# A nanobody on the helix and strand face of a TrkA family protein

The nanobody covered a patch of a TrkA family protein where helices meet strands and a short loop. Hydrophobic side chains lay there among arginines, glutamines and other polar groups.

Target sequence, possibly a single domain: MLATHAPSPSRTDVLICLDNQQIASRISSLLSQQGLTVAAIPTADLQEWFDPTGCHLVVTHTAMIGDVRRRLNLPVVNIETFIFERPDHVTEGAARQFDGNAFVKRIFSVMNGTQRRAAE

Starting nanobody: QVQLQESGGGLVQPGGSLRLSCAASGSISNMLEIGWYRQPPGKQREWVATIGLFGTLTYADSVKGRFAISRDNAKNTVYLQMNDLKPEDTAVYYCNAMGLFSESWGQGTQVTVSS

Folding the sequences together gives this model.
Amino acid sequence: MLATHAPSPSRTDVLICLDNQQIASRISSLLSQQGLTVAAIPTADLQEWFDPTGCHLVVTHTAMIGDVRRRLNLPVVNIETFIFERPDHVTEGAARQFDGNAFVKRIFSVMNGTQRRAAE
Amino acid sequence: QVQLQESGGGLVQPGGSLRLSCAASGSISNMLEIGWYRQPPGKQREWVATIGLFGTLTYADSVKGRFAISRDNAKNTVYLQMNDLKPEDTAVYYCNAMGLFSESWGQGTQVTVSS
């Protein structure tokens, strides 16, 4: 597991809380290419994770939304809402795709909302 | 699950140019990264160039200014224009596409830079 420690000086833009290490790594790379500082933890580490400041949102999946909101009180982006399957019955069930464009746009939309609230 | 097929390799003199093509069996517009890697004789595979989901182009220092990556989403094809080729560029070149759920590699195309 290649979990990223919280960067010094305590600034993490996005926390990824997912158990699939490859998916977490690929999401981390995508967001880092957009200039974001990203940390990733498995779901088992959620209760012990502490972000002193700077985290704007958490990326996770449906089963963890409740636990994340109770633990961190941060906006949550559900990765599953950006995963779609091809409706074409000719294509086998391995046709899951990911709308990375929409996902990244949602990340920045949530971050803008979080920054406005924090400035109040 | 996308299948990739490289073409355009060959023998070229130092200072020459080649354009590699990578044809994909399906849509590449949702890939997180698409790029080129190379494996020089007797060495590990090394990264060459990547085009990201939003079009950001990145290059290894050894090829910066000489190579240019591009893509044509309508043709599901990625290109590597290689200029000012050097003997050190001799390698098998591989196309790579990374989606959220899987990663695909082509079979490779040989580039040999020799007089």

The structures were computed, and the effect of each change was inferred from those models, never measured. Residues are numbered sequentially along each chain, with no antibody numbering scheme. All three binding loops of the nanobody, CDR1, CDR2 and CDR3, reached the target. Each variant was made from the running best and compared with it.

## CDR3 and the surface around target I23

Given L100Y, the first variant was expected to fall far short of the starting design in binding the target. Binder L100, in CDR3, had packed against target I23, I27 and F98, and its backbone had hydrogen-bonded to target R26. With tyrosine, no reliable pose emerged. A larger ring with a hydroxyl may have fitted poorly among these nonpolar side chains.

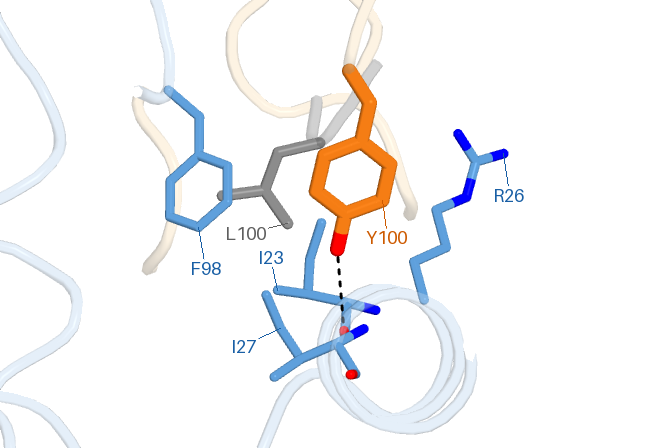
L100Y beside target I23, R26, I27 and F98, with the old side chain gray, the new one orange and the target's residues blue. Throughout, dashed lines are the polar contacts of just the one model drawn; a bond that most other predictions lack is treated as absent in the text.

Carrying M98Q and F101W, the binder formed a much weaker predicted interaction than the running best. In CDR3, M98 had rested on target R26, and F101 on target I23, I83, R96 and Q97. The model could not place this variant with confidence. The amide's polarity or the indole's bulk could have been responsible.

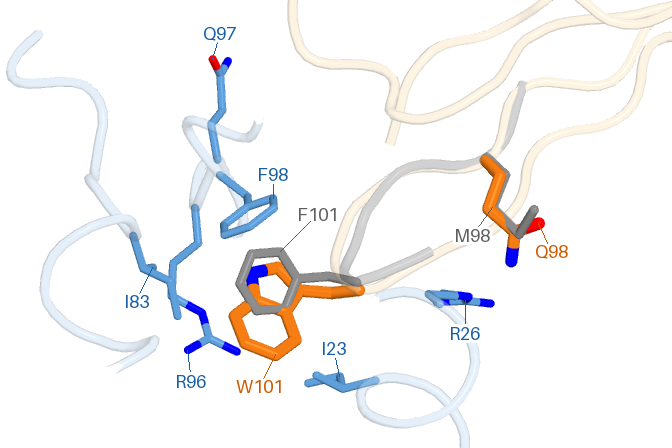
M98Q and F101W overlaid on the earlier pose, near target I23, R26, I83 and R96.

With L100I and F101Y together, the binder was predicted to bind far more weakly. Both changes look conservative, but isoleucine branches closer to the backbone and tyrosine adds a hydroxyl. Either might have spoiled the packing around target I23, and no dependable complex was found.

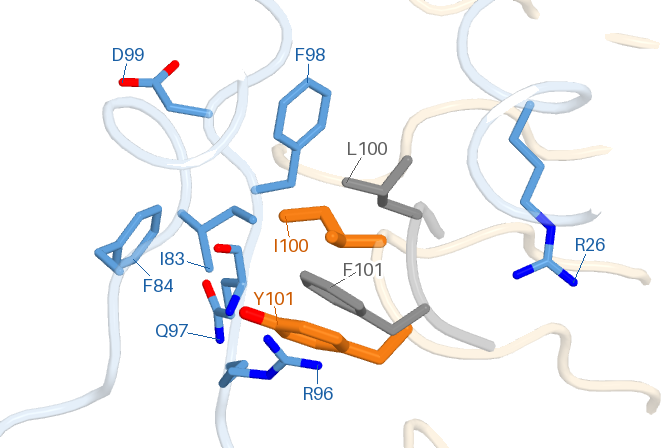
L100I and F101Y overlaid on the earlier pose, near target I83, R96, Q97 and F98.

The predicted effect of L100F on affinity was strongly detrimental, and the binder's position became uncertain. Phenylalanine lacks tyrosine's hydroxyl, so polarity alone could not explain the losses here. The space among target I23, I27 and F98 seemed to suit leucine's shape.

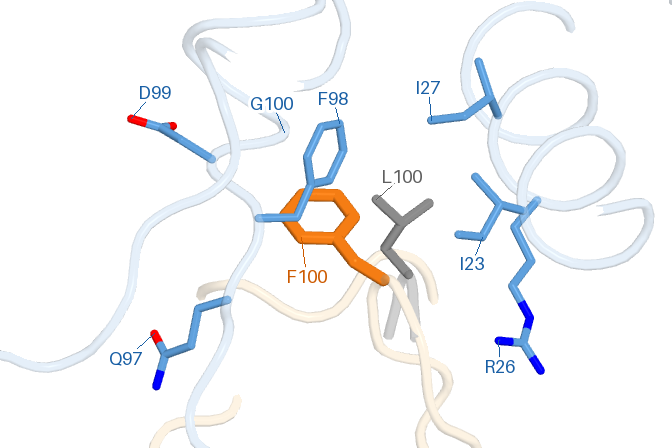
L100F overlaid on the earlier pose, near target I23, I27 and F98.

The binder bearing F101A greatly underperformed the running best in the prediction and had no settled pose. A methyl group could hardly replace a ring that had reached target I23, I83, R96 and Q97, which suggested that this packing helped anchor CDR3.

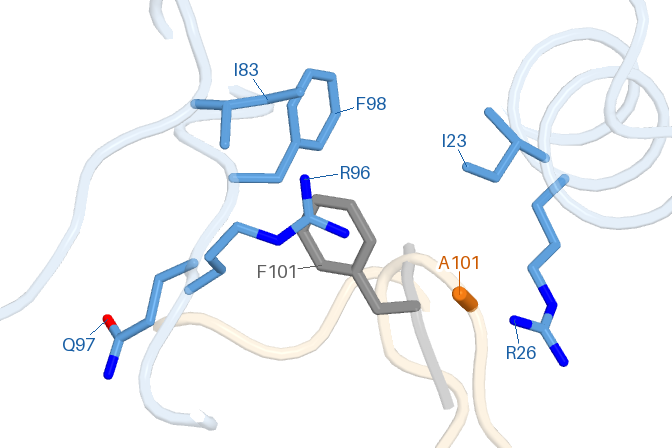
F101A overlaid on the earlier pose, near target I23, I83, R96 and Q97.

In the variant with F54S and L100Q, modelled recognition of the target was much poorer. Binder F54, in CDR2, had lain against target Q34, N101 and V104. Both changes exchanged hydrophobic side chains for polar ones, and without a trustworthy pose their shares of the loss remained unknown.

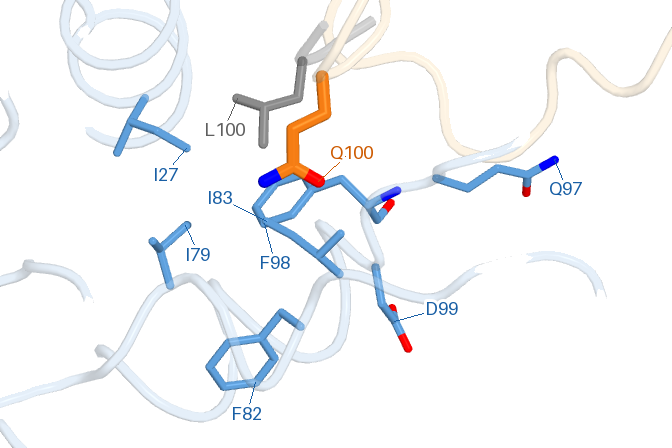
L100Q overlaid on the earlier pose, near target I27, I83 and F98.

## CDR1, CDR3 and the helix bearing target R26

Given E33Q and M98Q, the variant was expected to surpass the running best. Binder E33, in CDR1, had hydrogen-bonded to target S29 and Q33, whereas glutamine only grazed them. Binder Q98 lay against target R26 as methionine had, and binder L32 lost its packing on that arginine. These contacts did not explain the gain, and neither change was tested alone. Both were carried forward. That Q98 was tolerated here cast suspicion on F101W in the earlier pairing.

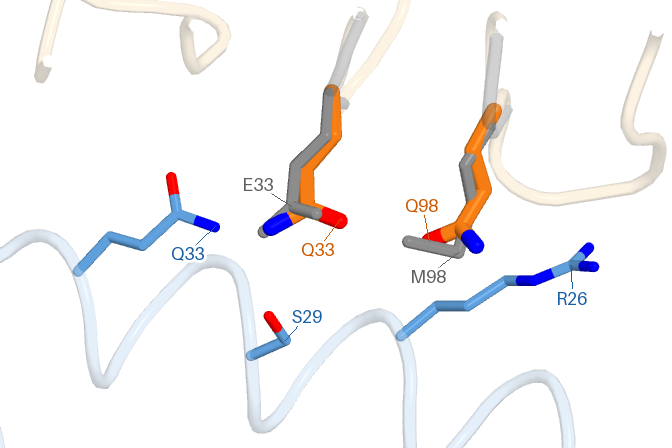
E33Q and M98Q beside target R26, S29 and Q33.

Carrying F101D, the binder made a far weaker predicted interaction than the new running best and could not be placed reliably. Although target R96 offered a positive charge, aspartate probably could not make up for the ring's packing on target I23 and I83.

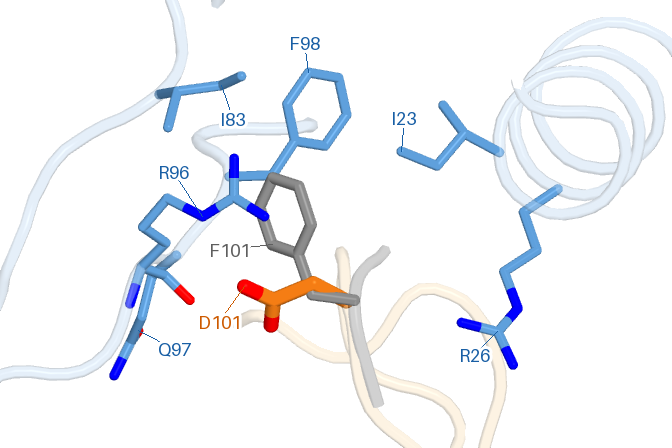
F101D overlaid on the earlier pose, near target I23, I83 and R96.

The L32W variant was predicted to bind much more weakly. In the running best, this CDR1 leucine sat against target L30 and F98. Tryptophan gave no convincing complex, perhaps because its double ring needed more room than they left.

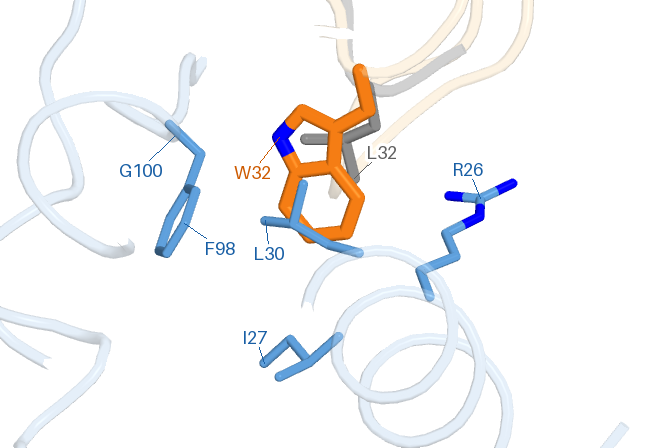
L32W beside target R26, I27, L30 and F98.

For L53S with F101Y, the expected effect on affinity was severely detrimental, and the pose was unresolved. Binder L53, in CDR2, had covered target L30 and G100, and serine offered little nonpolar surface in its place. F101Y had now appeared in two heavy losses, but never alone, so its own cost stayed unknown.

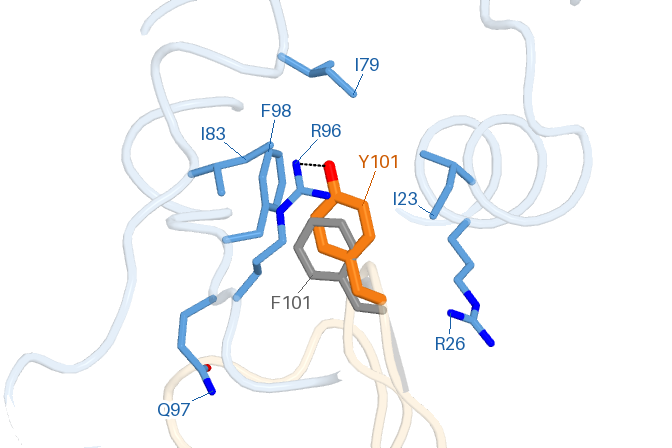
F101Y beside target I23, I83, R96 and Q97.

The binder bearing F101Q performed far below the running best in the model, with no credible placement. Glutamine is neutral and longer than alanine or aspartate, yet it too lacks a broad nonpolar face, the feature that target I23 and I83 appeared to favor.

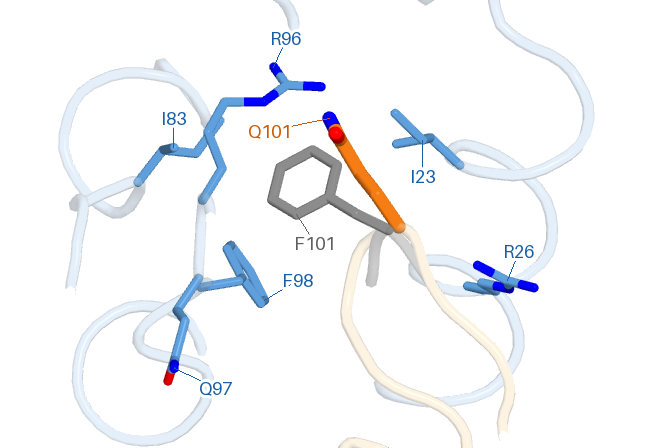
F101Q overlaid on the earlier pose, near target I23, I83, R96 and Q97.

In the S102G variant, predicted recognition was poorer. Serine and glycine at this CDR3 position both just brushed target R26. However, the running best's hydrogen bond from the backbone of binder G99 to that arginine disappeared, while binder Q3 gained packing on target V90. Glycine's flexibility may have loosened the loop.

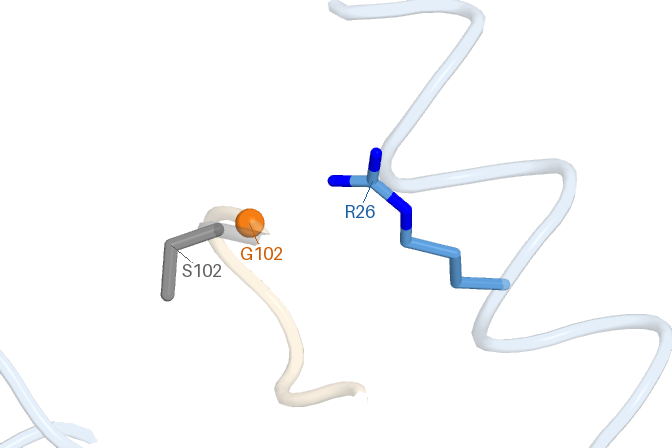
S102G beside target R26.

## CDR2 and the surface around target L30

Given G52N and L53N in CDR2, the variant was expected to bind far less well than the running best. Binder G52 had scarcely reached target Q33, and asparagine hydrogen-bonded to it. Further bonds joined binder N30 to target Q97 and binder Q33 to target Q33. But N53 only skimmed target L30, G100 and N101, where leucine had packed on the first two. The added hydrogen bonds apparently did not compensate, although the cost of filling the glycine position could not be separated from that of losing leucine.

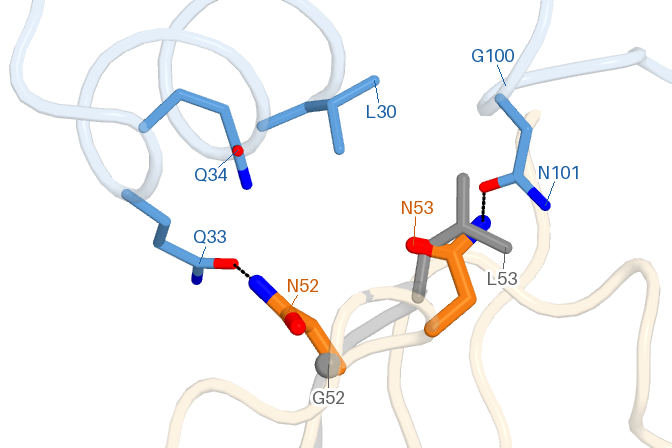
G52N and L53N beside target L30, Q33, G100 and N101.

Carrying Q33T and F54W, the binder had a much weaker modelled interaction. Binder T33 kept a faint touch on target Q33 but none on S29. Binder F54 had packed on target L30, Q34, N101 and V104; tryptophan hydrogen-bonded to N101 and packed on V104 and K105, giving up L30 and Q34. Binder L32 regained target R26, but binder G99 lost its backbone bond to it. The larger ring may have shifted the binder, though threonine could also have contributed.

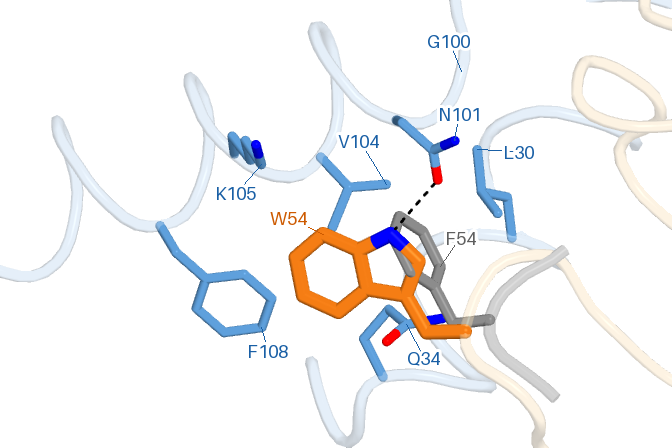
F54W beside target L30, Q34, N101, V104 and K105.

## The CDR3 tip and the flanks of CDR1

With L100E and F101E, binding was predicted to be far weaker, and no pose could be trusted. Target R26 and R96 might seem to invite acidic partners, but the replaced residues had covered target I23, I27, I83 and F98. Burying carboxylates against such side chains would be costly.

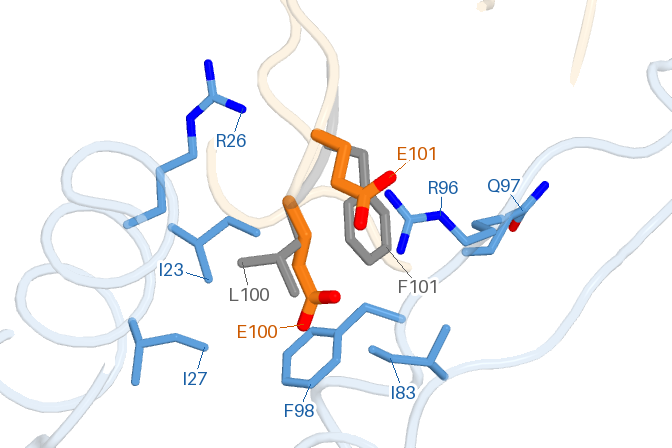
L100E and F101E overlaid on the earlier pose, near target I23, R26, I83 and R96.

The computed effect of I34L on affinity was beneficial. Neither isoleucine nor leucine at this CDR1 position touched the target consistently, so direct contacts offered no explanation. Leucine may have altered the packing that supports the loop. The change joined E33Q and M98Q in the running best.

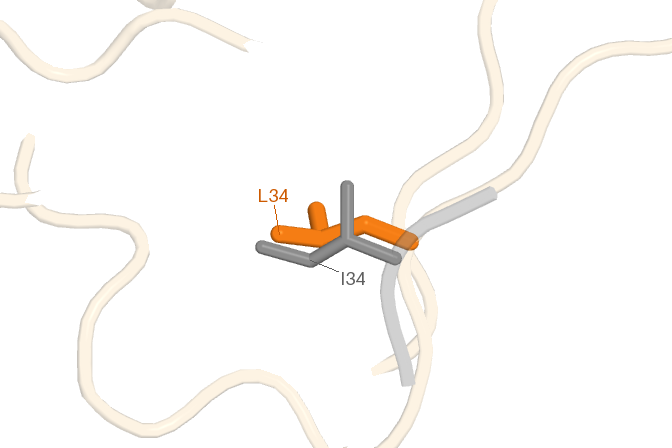
I34L, with no target residue close enough to be drawn.

The binder bearing G99D and L100A was predicted to underperform the running best by a wide margin, and its pose was indeterminate. Both CDR3 residues had hydrogen-bonded to target R26 through their backbones. Aspartate may have restricted a turn that glycine allowed, while alanine removed most of the side chain that met target I23, I27 and F98.

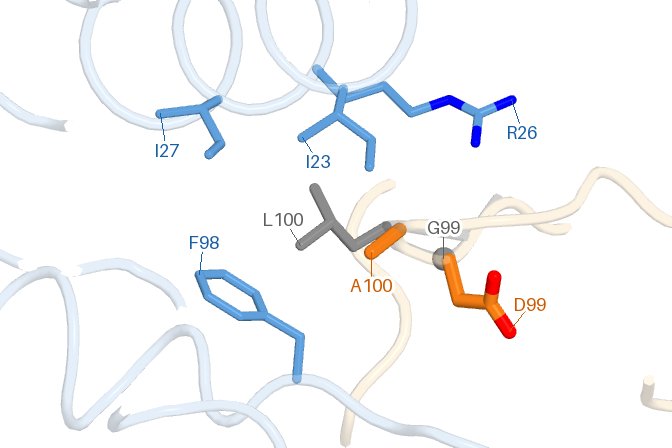
G99D and L100A overlaid on the earlier pose, near target I23, R26, I27 and F98.

In the N30D variant, computed recognition was poorer. This CDR1 asparagine had lightly touched target F84, Q97, F98 and D99, while aspartate kept only the light contacts with Q97 and F98. Repulsion from target D99 was a plausible cause.

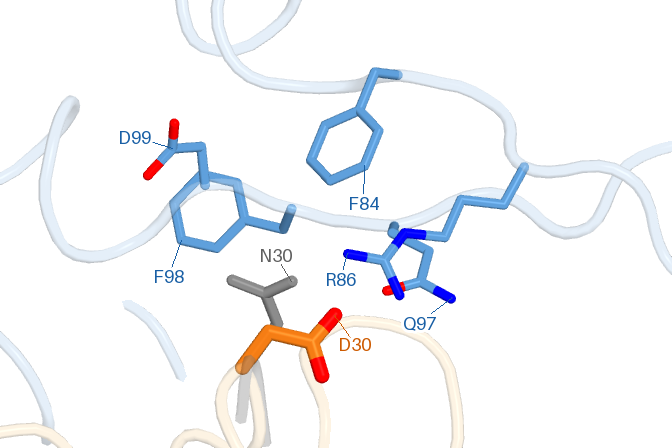
N30D beside target F84, Q97, F98 and D99.

Given G52N and L100S, the variant was expected to fall well short of the running best, by a large margin and with no reliable pose. Asparagine added bulk beside target Q33, and serine stripped away leucine's packing on target I23, I27 and F98. The latter fitted the other losses at binder position 100, but G52N was never tested alone and could not be cleared.

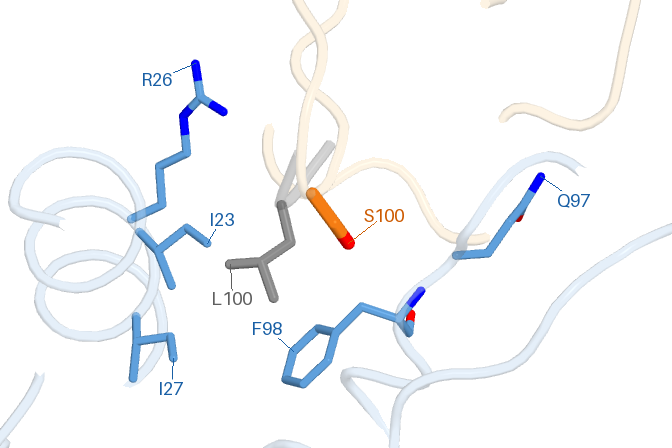
L100S overlaid on the earlier pose, near target I23, I27 and F98.

## The whole interface

The best design overall carried E33Q, I34L and M98Q. It was predicted to bind far better than the starting nanobody, although its modelled interface was only moderately confident.

Final nanobody: QVQLQESGGGLVQPGGSLRLSCAASGSISNMLQLGWYRQPPGKQREWVATIGLFGTLTYADSVKGRFAISRDNAKNTVYLQMNDLKPEDTAVYYCNAQGLFSESWGQGTQVTVSS

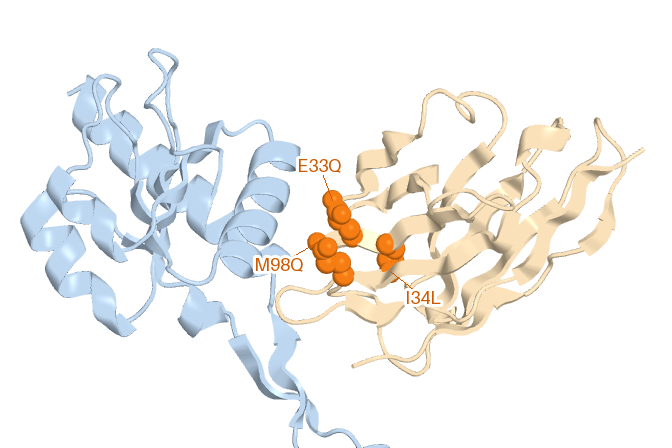
The final complex, with the target pale blue, the binder pale orange and the side chains that differ from the start as orange spheres.

The predictions favored a hydrophobic CDR3 tip of a particular shape: leucine at binder position 100 against target I23, I27 and F98, and phenylalanine at 101 against target I23, I83, R96 and Q97. Every variant that altered either lost heavily. The clearest evidence came from single changes, with aromatic rings at 100 and small, polar or acidic residues at 101.

Around the tip, the models favored backbone hydrogen bonds from binder G99 and L100 to target R26, and serine over glycine at binder 102. Binder L32 on target F98, L53 on target L30 and G100, and F54 on target L30, Q34, N101 and V104 completed the nonpolar cover, though CDR2 was probed only through paired changes. The gains came from glutamines at binder 33 and 98, taken together, and from leucine at 34, outside the contact surface.

The predictions argued against tryptophan at binder 32, a negative charge at binder 30 near target D99, and trading hydrophobic packing for extra hydrogen bonds or for charges facing the target's arginines.